Nanobody mutations against Pedobacter Matrixin

An isoleucine on a helix of Matrixin, from Pedobacter, sits where this nanobody's CDR2 and CDR3 loops meet the target.

Target sequence: MLQFIILFITLPFSIFKHEYSDTELLYFAETTFYKEDSYAKWKKPIKVELAGNYSIEDILIVQEIIKDIKPYLSVDMSLVKNQGNLKIHFDADTTRYNNRFETLKQNCPLGYMKPTISNKQIFNAAIYLHPALIYPKKHEVLRHELLHALGLLGHSNISFKQENMLANIIFKSLQHQQEVRYNKAIPLLDKLALYRLYHSRKSGLKRKNYQYLYVKVI

Starting nanobody: QVQLVESGGGLVQAGGSLRLSCAVSGRTSDDYNMGWFRQAPGKEREFVAGILAIGDFTYVADSAKGRFTISRDNAKNSVYLQMDSLKPEDTALYYCAAATDLTAEGYQSEEGYDYWGQGTQVTVSS

Structure prediction before any mutation:
């Protein structure tokens, strides 16, 4: 009985010795070096605050996501009632935060993330969720936007079913909300990218160090 | 290894108030999600109110909304249920419950909670 529990616990920490494949490095580079060939990450504790018309289920699901990703960060991350530096707005009209979506009459953004960045450091972030989102799609959108808020600001041309959340595939529609691409956990590929961002020195966080991968893997 | 002891039950007239207490013994009481349940004679046990370990977020069943308030005092390792505007329908055995992990599916269910007290009787007379 106890032996089964012990074996299950050891799997998440094997990441400390992980040898990154070319695909994993490319995914990291495409999601991390989004604009101006630069990265951004948190260097102070992340205090997540929920705002708007959220339910107890929303709280419990956000807490679950924080638990899942926290081991891959180099800073603390927790849910707080007030004065958070990462705010998740439930039931917000996301169309006001994406000026180009007004011309796309067929689609609207399900979620949007806006960071405040200075000198490669994220100081504040806001996530906005479409008010018509329901579970399980809302869980998928929350995971997606939280990964962006942690510094994986871009998307990747690499797309694996259930192996990454930040593919260039656009599946952001209010239709078919029972159809989700991912399970409840953050995929390993996203966790590996996050771990590399938070455990690399500044010298290891330069896009030019990864340019050889774009020719080789593509 | 955590123990929960309820107190504060008794007889009260309709429209009156009671405050139930749940003393938590053991380490890390602020690591527990806490709930109050009740069971009237001949009925199944039902959720009344809860308070999360993180952030002290509270939630209350529709039948108690506006009348009952749950709170936590971490210094005293205790959780309280303030019951106001009591009705005869509130007559029940009230149980304190605790969970280390709580899910979106189970937060109002008996199966979502790991530890239980023995209960305190609340009787509301008309």
């Amino acid at each position: 009985m106890l032996q089964f529990i012990i074996l299950f616990i050891t799997l998440p920490f094997s990441i400390f010795k992980h040898e990154y494949s070319d695909t994993e490095l490319l995914y990291f580079a495409e999601t991390t070096f989004y604009k101006e060939d630069s990265y951004a990450k948190w260097k102070k504790p992340i205090k997540v605050e929920l705002a708007g018309n959220y339910s107890i289920e929303d709280i419990l699901i956000v807490q679950e996501i924080i638990k899942d990703i926290k081991p891959y960060l180099s800073v603390d991350m927790s849910l707080v009632k007030n004065q958070g530096n990462l705010k998740i707005h439930f039931d917000a009209d996301t169309t006001r935060y994406n000026n180009r979506f007004e011309t796309l009459k067929q689609n609207c953004p399900l979620g949007y993330m806006k960071p405040t960045i200075s000198n490669k450091q994220i100081f504040n972030a806001a996530i906005y969720l479409h008010p018509a989102l329901i579970y399980p799609k809302k869980h998928e959108v929350l995971r997606h936007e939280l990964l962006h808020a942690l510094g994986l600001l871009g998307h990747s041309n690499i797309s694996f079913k259930q192996e990454n959340m930040l593919a260039n595939i656009i599946f952001k529609s209010l239709q078919h909300q029972q159809e989700v691409r991912y399970n409840k956990a953050i995929p390993l590929l996203d966790k590996l990218a996050l771990y590399r961002l938070y455990h690399s020195r500044k010298s290891g966080l330069k896009r030019k160090n990864y340019q050889y991968l774009y020719v080789k893997v593509i | 290894q955590v123990q929960l002891v309820e107190s504060g039950g008794g007889l009260v007239q309709a429209g009156g108030s009671l405050r139930l207490s749940c003393a938590v013994s053991g380490r890390t009481s602020d690591d527990y999600n806490m709930g109050w349940f009740r069971q009237a004679p001949g009925k199944e046990r039902e959720f009344v109110a809860g308070i999360l370990a993180i952030g002290d977020f509270t939630y209350v069943a529709d039948s108690a909304k506006g009348r009952f308030t749950i709170s936590r005092d971490n210094a005293k390792n205790s959780v309280y249920l303030q019951m106001d505007s009591l009705k005869p329908e509130d007559t029940a055995l009230y149980y304190c419950a605790a969970a280390t992990d709580l899910t979106a599916e189970g937060y109002q269910s008996e199966e979502g909670y790991d530890y239980w007290g023995q209960g305190t009787q609340v009787t509301v007379s008309s």

All structures here are computer models, and all effects on binding are predicted from them rather than measured. Each candidate carries mutations in the parent sequence, the best nanobody so far. Residues are numbered sequentially along each chain.

1. What follows from L to E at position 52 and Y to K at position 59, in CDR2, where the leucine touches target I56, I59 and L60, and the tyrosine target I56?

Prediction: The candidate is far inferior by the score. No reliable pose emerges, plausibly because charges are costly to bury against hydrophobic side chains.

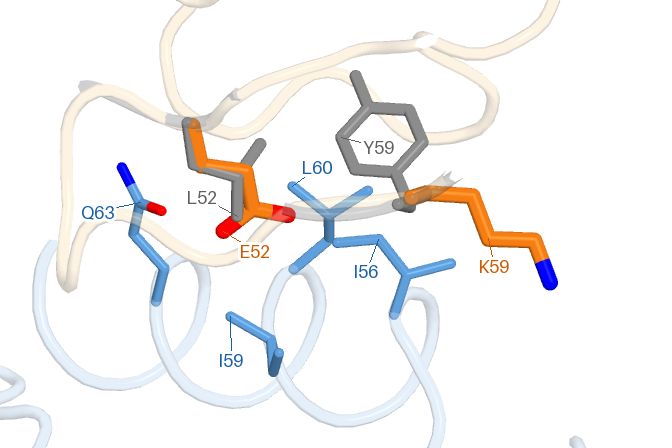
L to E at position 52 and Y to K at position 59 are overlaid on the parent pose, with old side chains gray, new ones orange, and target I56, I59, L60 and Q63 blue. The close-ups each come from a single predicted structure, whose polar contacts are dashed; the text goes by what most predictions agree on, which may be fewer bonds.

2. How does CDR2 take L to F at position 52, against target I56, I59 and L60, with I to F at position 54, against target Q63 and L79?

Prediction: The pair is predicted to diminish binding greatly. The nanobody's placement becomes uncertain; two rings may crowd this surface.

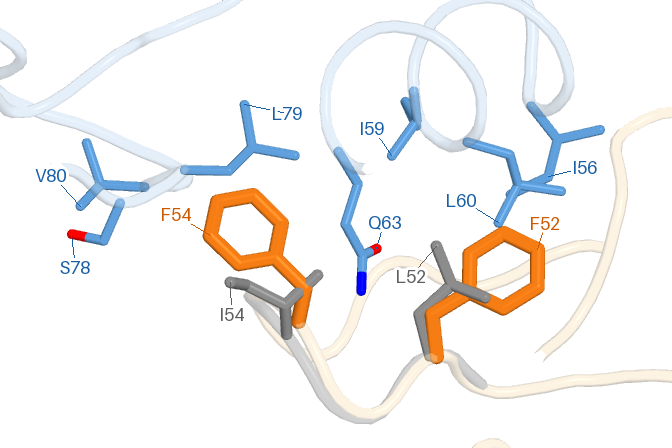
Phenylalanines at positions 52 and 54 are overlaid on the parent pose near target I56, I59, Q63 and L79.

3. What about L to D at position 52, on that same helical patch, with F to P at position 57, whose CDR2 ring meets target I59, L79 and K81?

Prediction: Modelled binding diminishes sharply, and no dependable pose is found. Aspartate probably suits the oily patch poorly, while proline removes the aromatic surface.

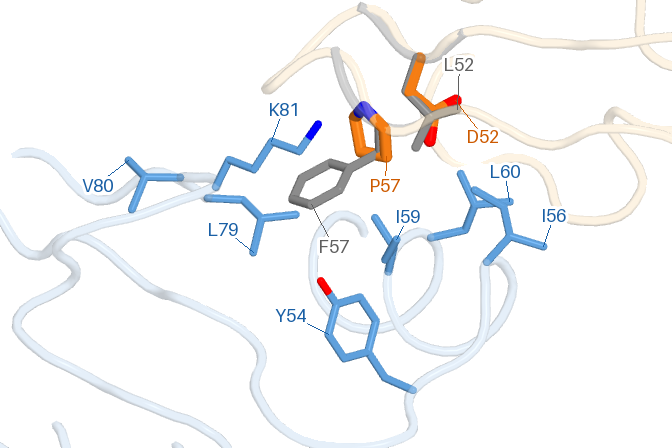
Aspartate 52 and proline 57 are overlaid on the parent pose near target I56, I59, L79 and K81.

4. In CDR3, what comes of D to E at position 101, which forms a salt bridge with target K67, and G to K at position 106, which lacks a stable contact?

Prediction: These mutations are predicted to boost binding, and both enter the parent sequence. Binder E101 keeps the bridge, K106 finds no lasting partner, and I54 leaves target Q63. Glutamate's reach or a less flexible loop might help, but the contacts do not settle it.

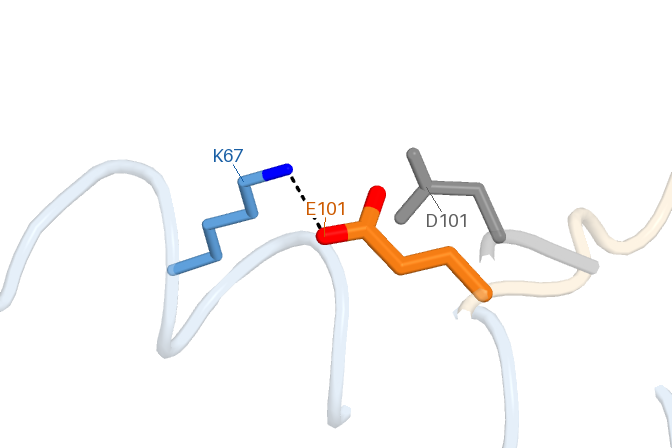
D to E at position 101 appears beside target K67.

5. What happens with G to E at position 55 in CDR2, whose backbone hydrogen-bonds to target K81, and A to G at position 104 in CDR3, resting on target I61?

Prediction: By the score, this is inferior. Binder E55 meets target V80 but loses the backbone bond, and G104 only grazes target E57 and L60. Although binder I54 and F57 gain packing, Y107 loses its hold on target E57. The missing hydrogen bonds may outweigh the gains.

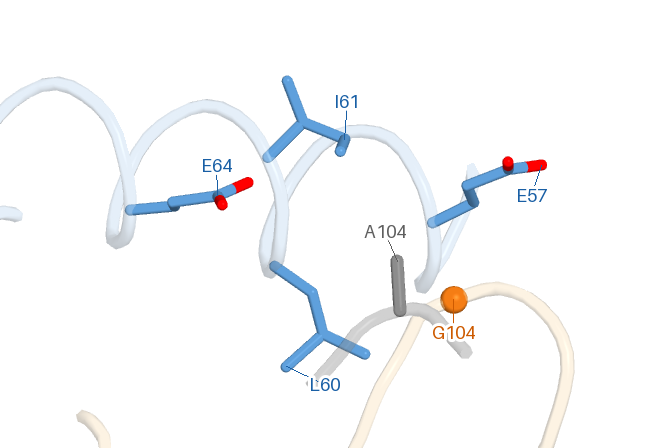
A to G at position 104 is shown with target E57, L60, I61 and E64.

6. Binder E105 pairs with target K184 near the like-charged target E64, while binder Y107 lies against target I56, E57 and L60, hydrogen-bonding to E57. What if CDR3 takes E to Q at position 105 and Y to L at position 107?

Prediction: Binding is expected to diminish greatly. Binder Q105 hydrogen-bonds to target E64, and L107 retains only target L60. The pose shifts, pairing binder D30 with target K81 as CDR2 releases that lysine. Losing the original salt bridge and the tyrosine's broad face likely costs more than this recovers.

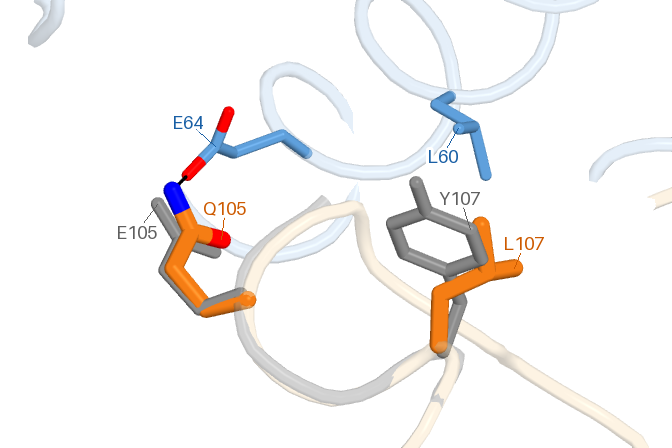
Glutamine 105 and leucine 107 appear near target L60 and E64, with the parent overlaid on the new pose.

7. What results from L to V at position 52, touching target I56, I59 and L60, and I to W at position 54, touching target L79?

Prediction: Computed binding is essentially unchanged, and the parent sequence stays. Binder V52 merely brushes target I56, while W54 spreads over target L50, Y54, I59 and L79 through K81, hydrogen-bonding to the V80 backbone. Binder G55 and F57 lose target K81. Gains and losses seem to cancel.

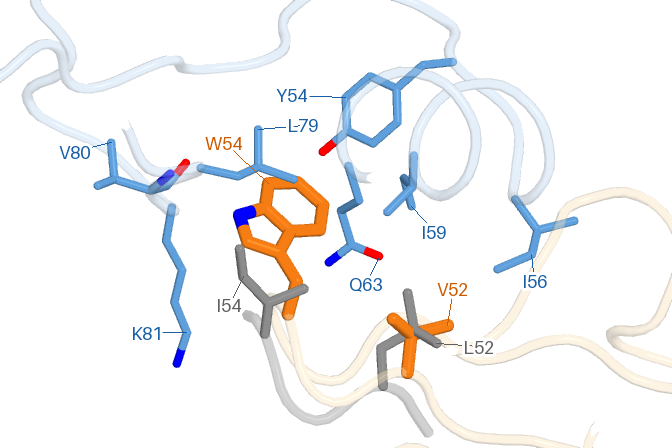
Valine 52 and tryptophan 54 are drawn with target Y54, I56, I59, L79 and V80.

8. How about F to Y at position 57, now against target Y54, I59 and K81, with E to Y at position 105, the partner of target K184?

Prediction: The score rates this far inferior, and no trustworthy pose appears. Tyrosine 105 cannot form the salt bridge, and the hydroxyl at position 57 may fit poorly.

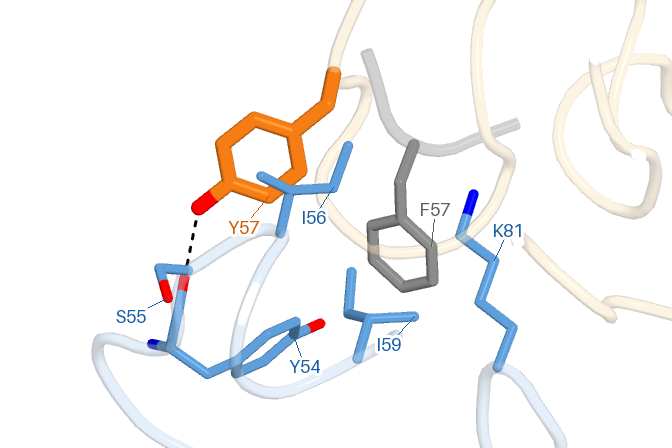
F to Y at position 57 is shown among target Y54, I56, I59 and K81.

9. What is the effect in CDR3 of T to S at position 103, which skims target L60 and E64, and K to G at position 106, which has no consistent partner?

Prediction: The candidate is inferior by the score. Binder S103 still skims target L60, G106 stays unengaged, and G55 loses its bond to target K81. The local contacts explain little; added loop flexibility is one possibility.

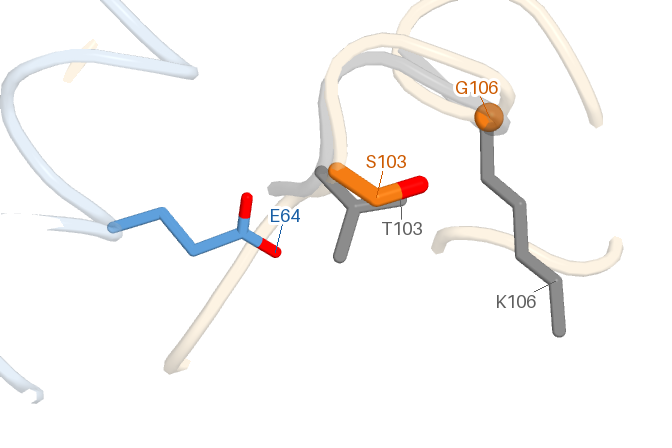
Serine 103 and glycine 106 appear with target E64.

10. What comes of I to V at position 54, against target L79, and F to W at position 57, against target Y54, I59 and K81?

Prediction: Superior by the score, this becomes the parent sequence. Binder V54 touches target Q63 and L79. Binder W57 keeps the old ring's contacts, adds target L79 and hydrogen-bonds to target Y54, while binder E101 also packs against target K67. The broad indole, with its hydrogen-bond donor, may fit well beside a smaller neighbor.

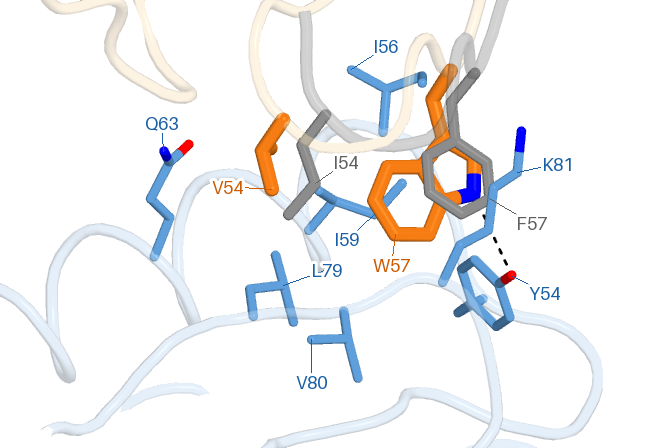
Valine 54 and tryptophan 57 are drawn with target Y54, I59, Q63, L79 and K81.

11. What about Y to L at position 32 in CDR1 and Y to F at position 113 in CDR3, neither in regular contact with the target?

Prediction: Modelled binding holds about level, so neither is kept. Both positions remain off the interface, which probably explains the tie, though binder E101 loses its packing against target K67.

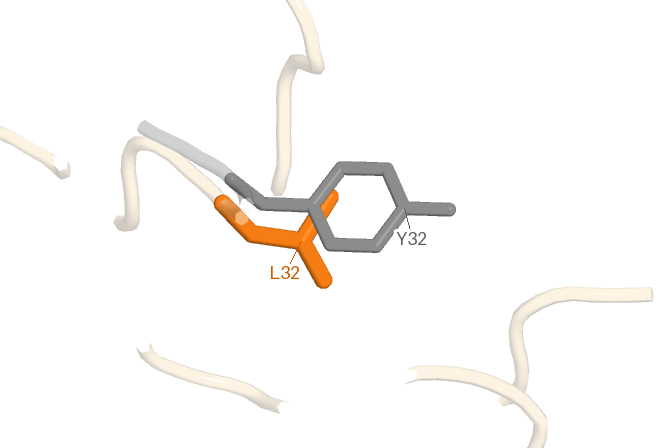
Y to L at position 32 is shown, with no target residue near enough to draw.

12. What follows from Y to I at position 59, resting on target I56, and E to R at position 105, paired with target K184?

Prediction: The mutations are predicted to diminish binding severely. Binder I59 still reaches target I56, but R105 has no stable partner. Reversing the charge near a lysine is a likely cause, though the lost ring may contribute.

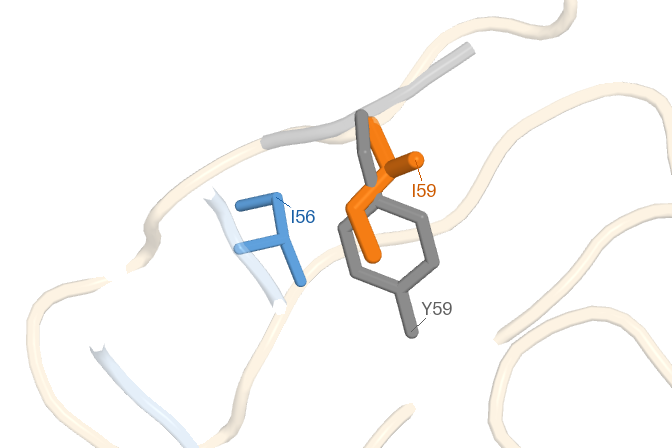
Y to I at position 59 appears beside target I56.

13. What happens with W to P at position 57, covering target Y54, I59, L79 and K81, and A to L at position 104, touching target E57 and I61?

Prediction: Expected binding diminishes. Binder L104 keeps alanine's partners, but P57 reaches only target I56 and I59. Binder V54 gains target V80, while the hydrogen bonds to target Y54 and K81 disappear. Proline probably cannot replace the indole's surface.

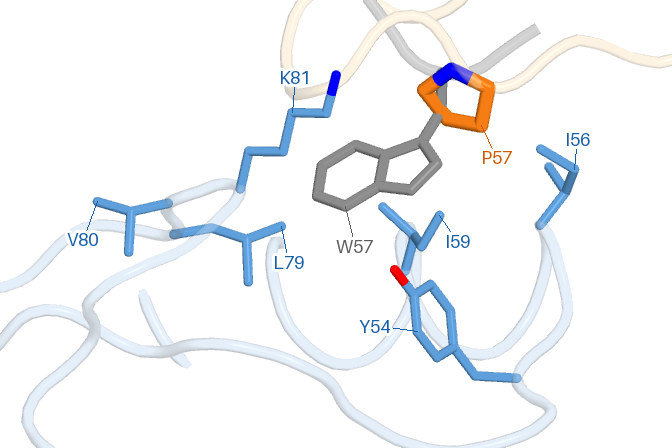
W to P at position 57 is shown among target Y54, I56, I59, L79 and K81.

14. How does W to Y at position 57, hydrogen-bonded to target Y54, combine with L to W at position 102 in CDR3, which grazes target L60?

Prediction: The result is far inferior by the score, with no convincing pose. Tyrosine may again suit position 57 poorly, or the bulk at position 102 may disturb CDR3.

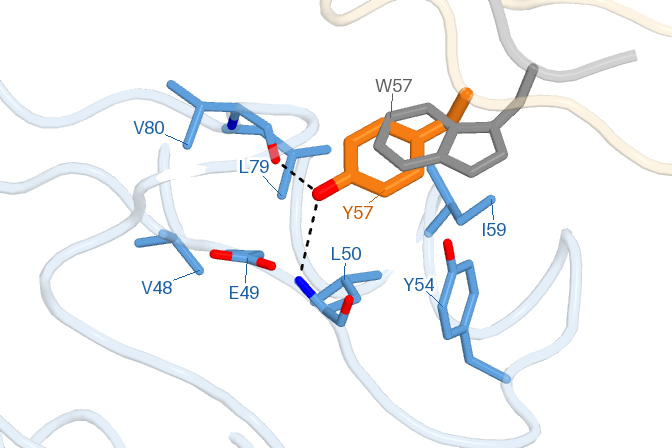
W to Y at position 57 is drawn with target L50, Y54, I59 and L79.

15. What results from T to R at position 103, lightly touching target L60, and A to T at position 104, against target E57 and I61?

Prediction: The pair is predicted to diminish binding. Both residues keep the same partners, so the contacts leave this unexplained.

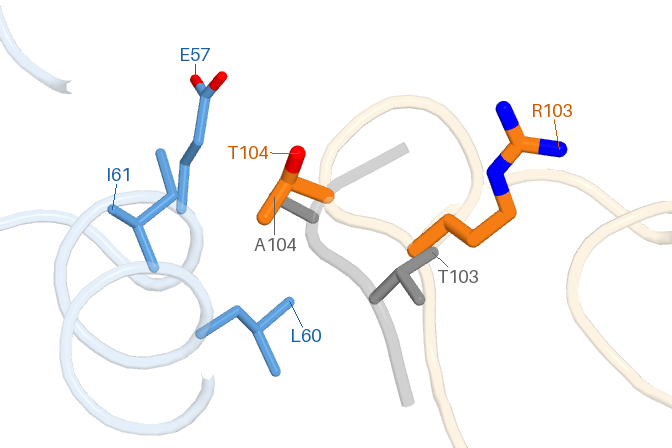
Arginine 103 and threonine 104 appear with target E57, L60 and I61.

16. What about V to L at position 54, against target Q63 and L79, with E to L at position 105, bridged to target K184?

Prediction: This is inferior to the parent sequence by the score. Binder L54 keeps valine's partners, while L105 has no lasting contact, suggesting that the missing salt bridge matters.

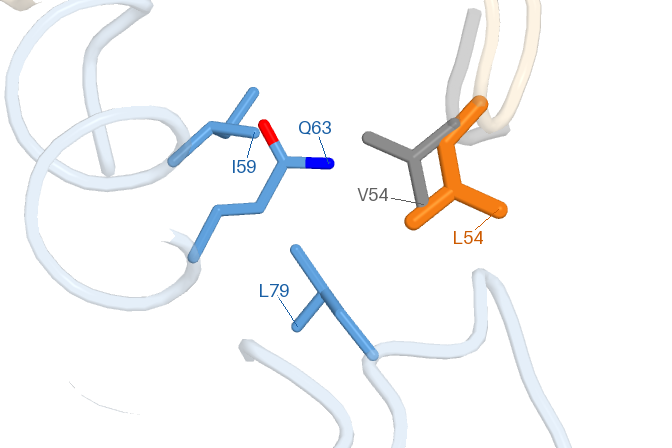
V to L at position 54 is shown beside target I59, Q63 and L79.

The best design is candidate 10, far superior to the start by the score, with moderate confidence in its modelled interface. It carries I to V at position 54, F to W at position 57, D to E at position 101 and G to K at position 106.

Final nanobody: QVQLVESGGGLVQAGGSLRLSCAVSGRTSDDYNMGWFRQAPGKEREFVAGILAVGDWTYVADSAKGRFTISRDNAKNSVYLQMDSLKPEDTALYYCAAATELTAEKYQSEEGYDYWGQGTQVTVSS

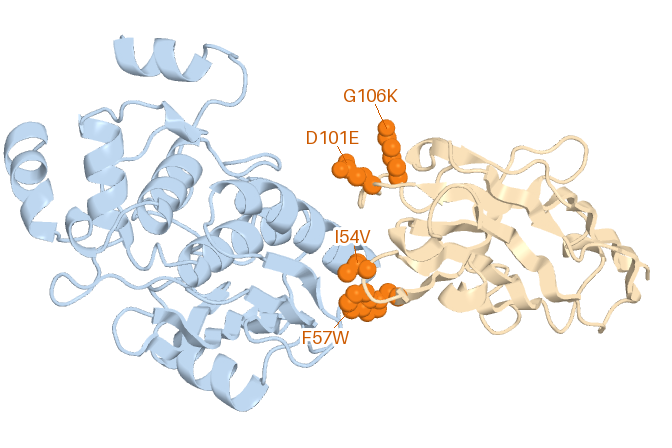
The final complex shows the target in pale blue, the binder in pale orange and the mutated side chains as orange spheres.

What does this target want from a binder? Because mutations come in pairs, individual preferences are inferences. In CDR2, the predictions favor hydrophobic coverage: L52 on target I56, I59 and L60, compact V54 on target Q63 and L79, broad W57 across target Y54, I59, L79 and K81, and Y59 on target I56. Binder G55 adds a backbone hydrogen bond to target K81.

In CDR3, they favor glutamates at positions 101 and 105 facing target K67 and K184, small A104 against target E57 and I61, and aromatic Y107 lying on the helix and hydrogen-bonding to target E57. They disfavor candidates with a charge or ring at position 52, proline or tyrosine at position 57, or replacements for binder A104 and E105.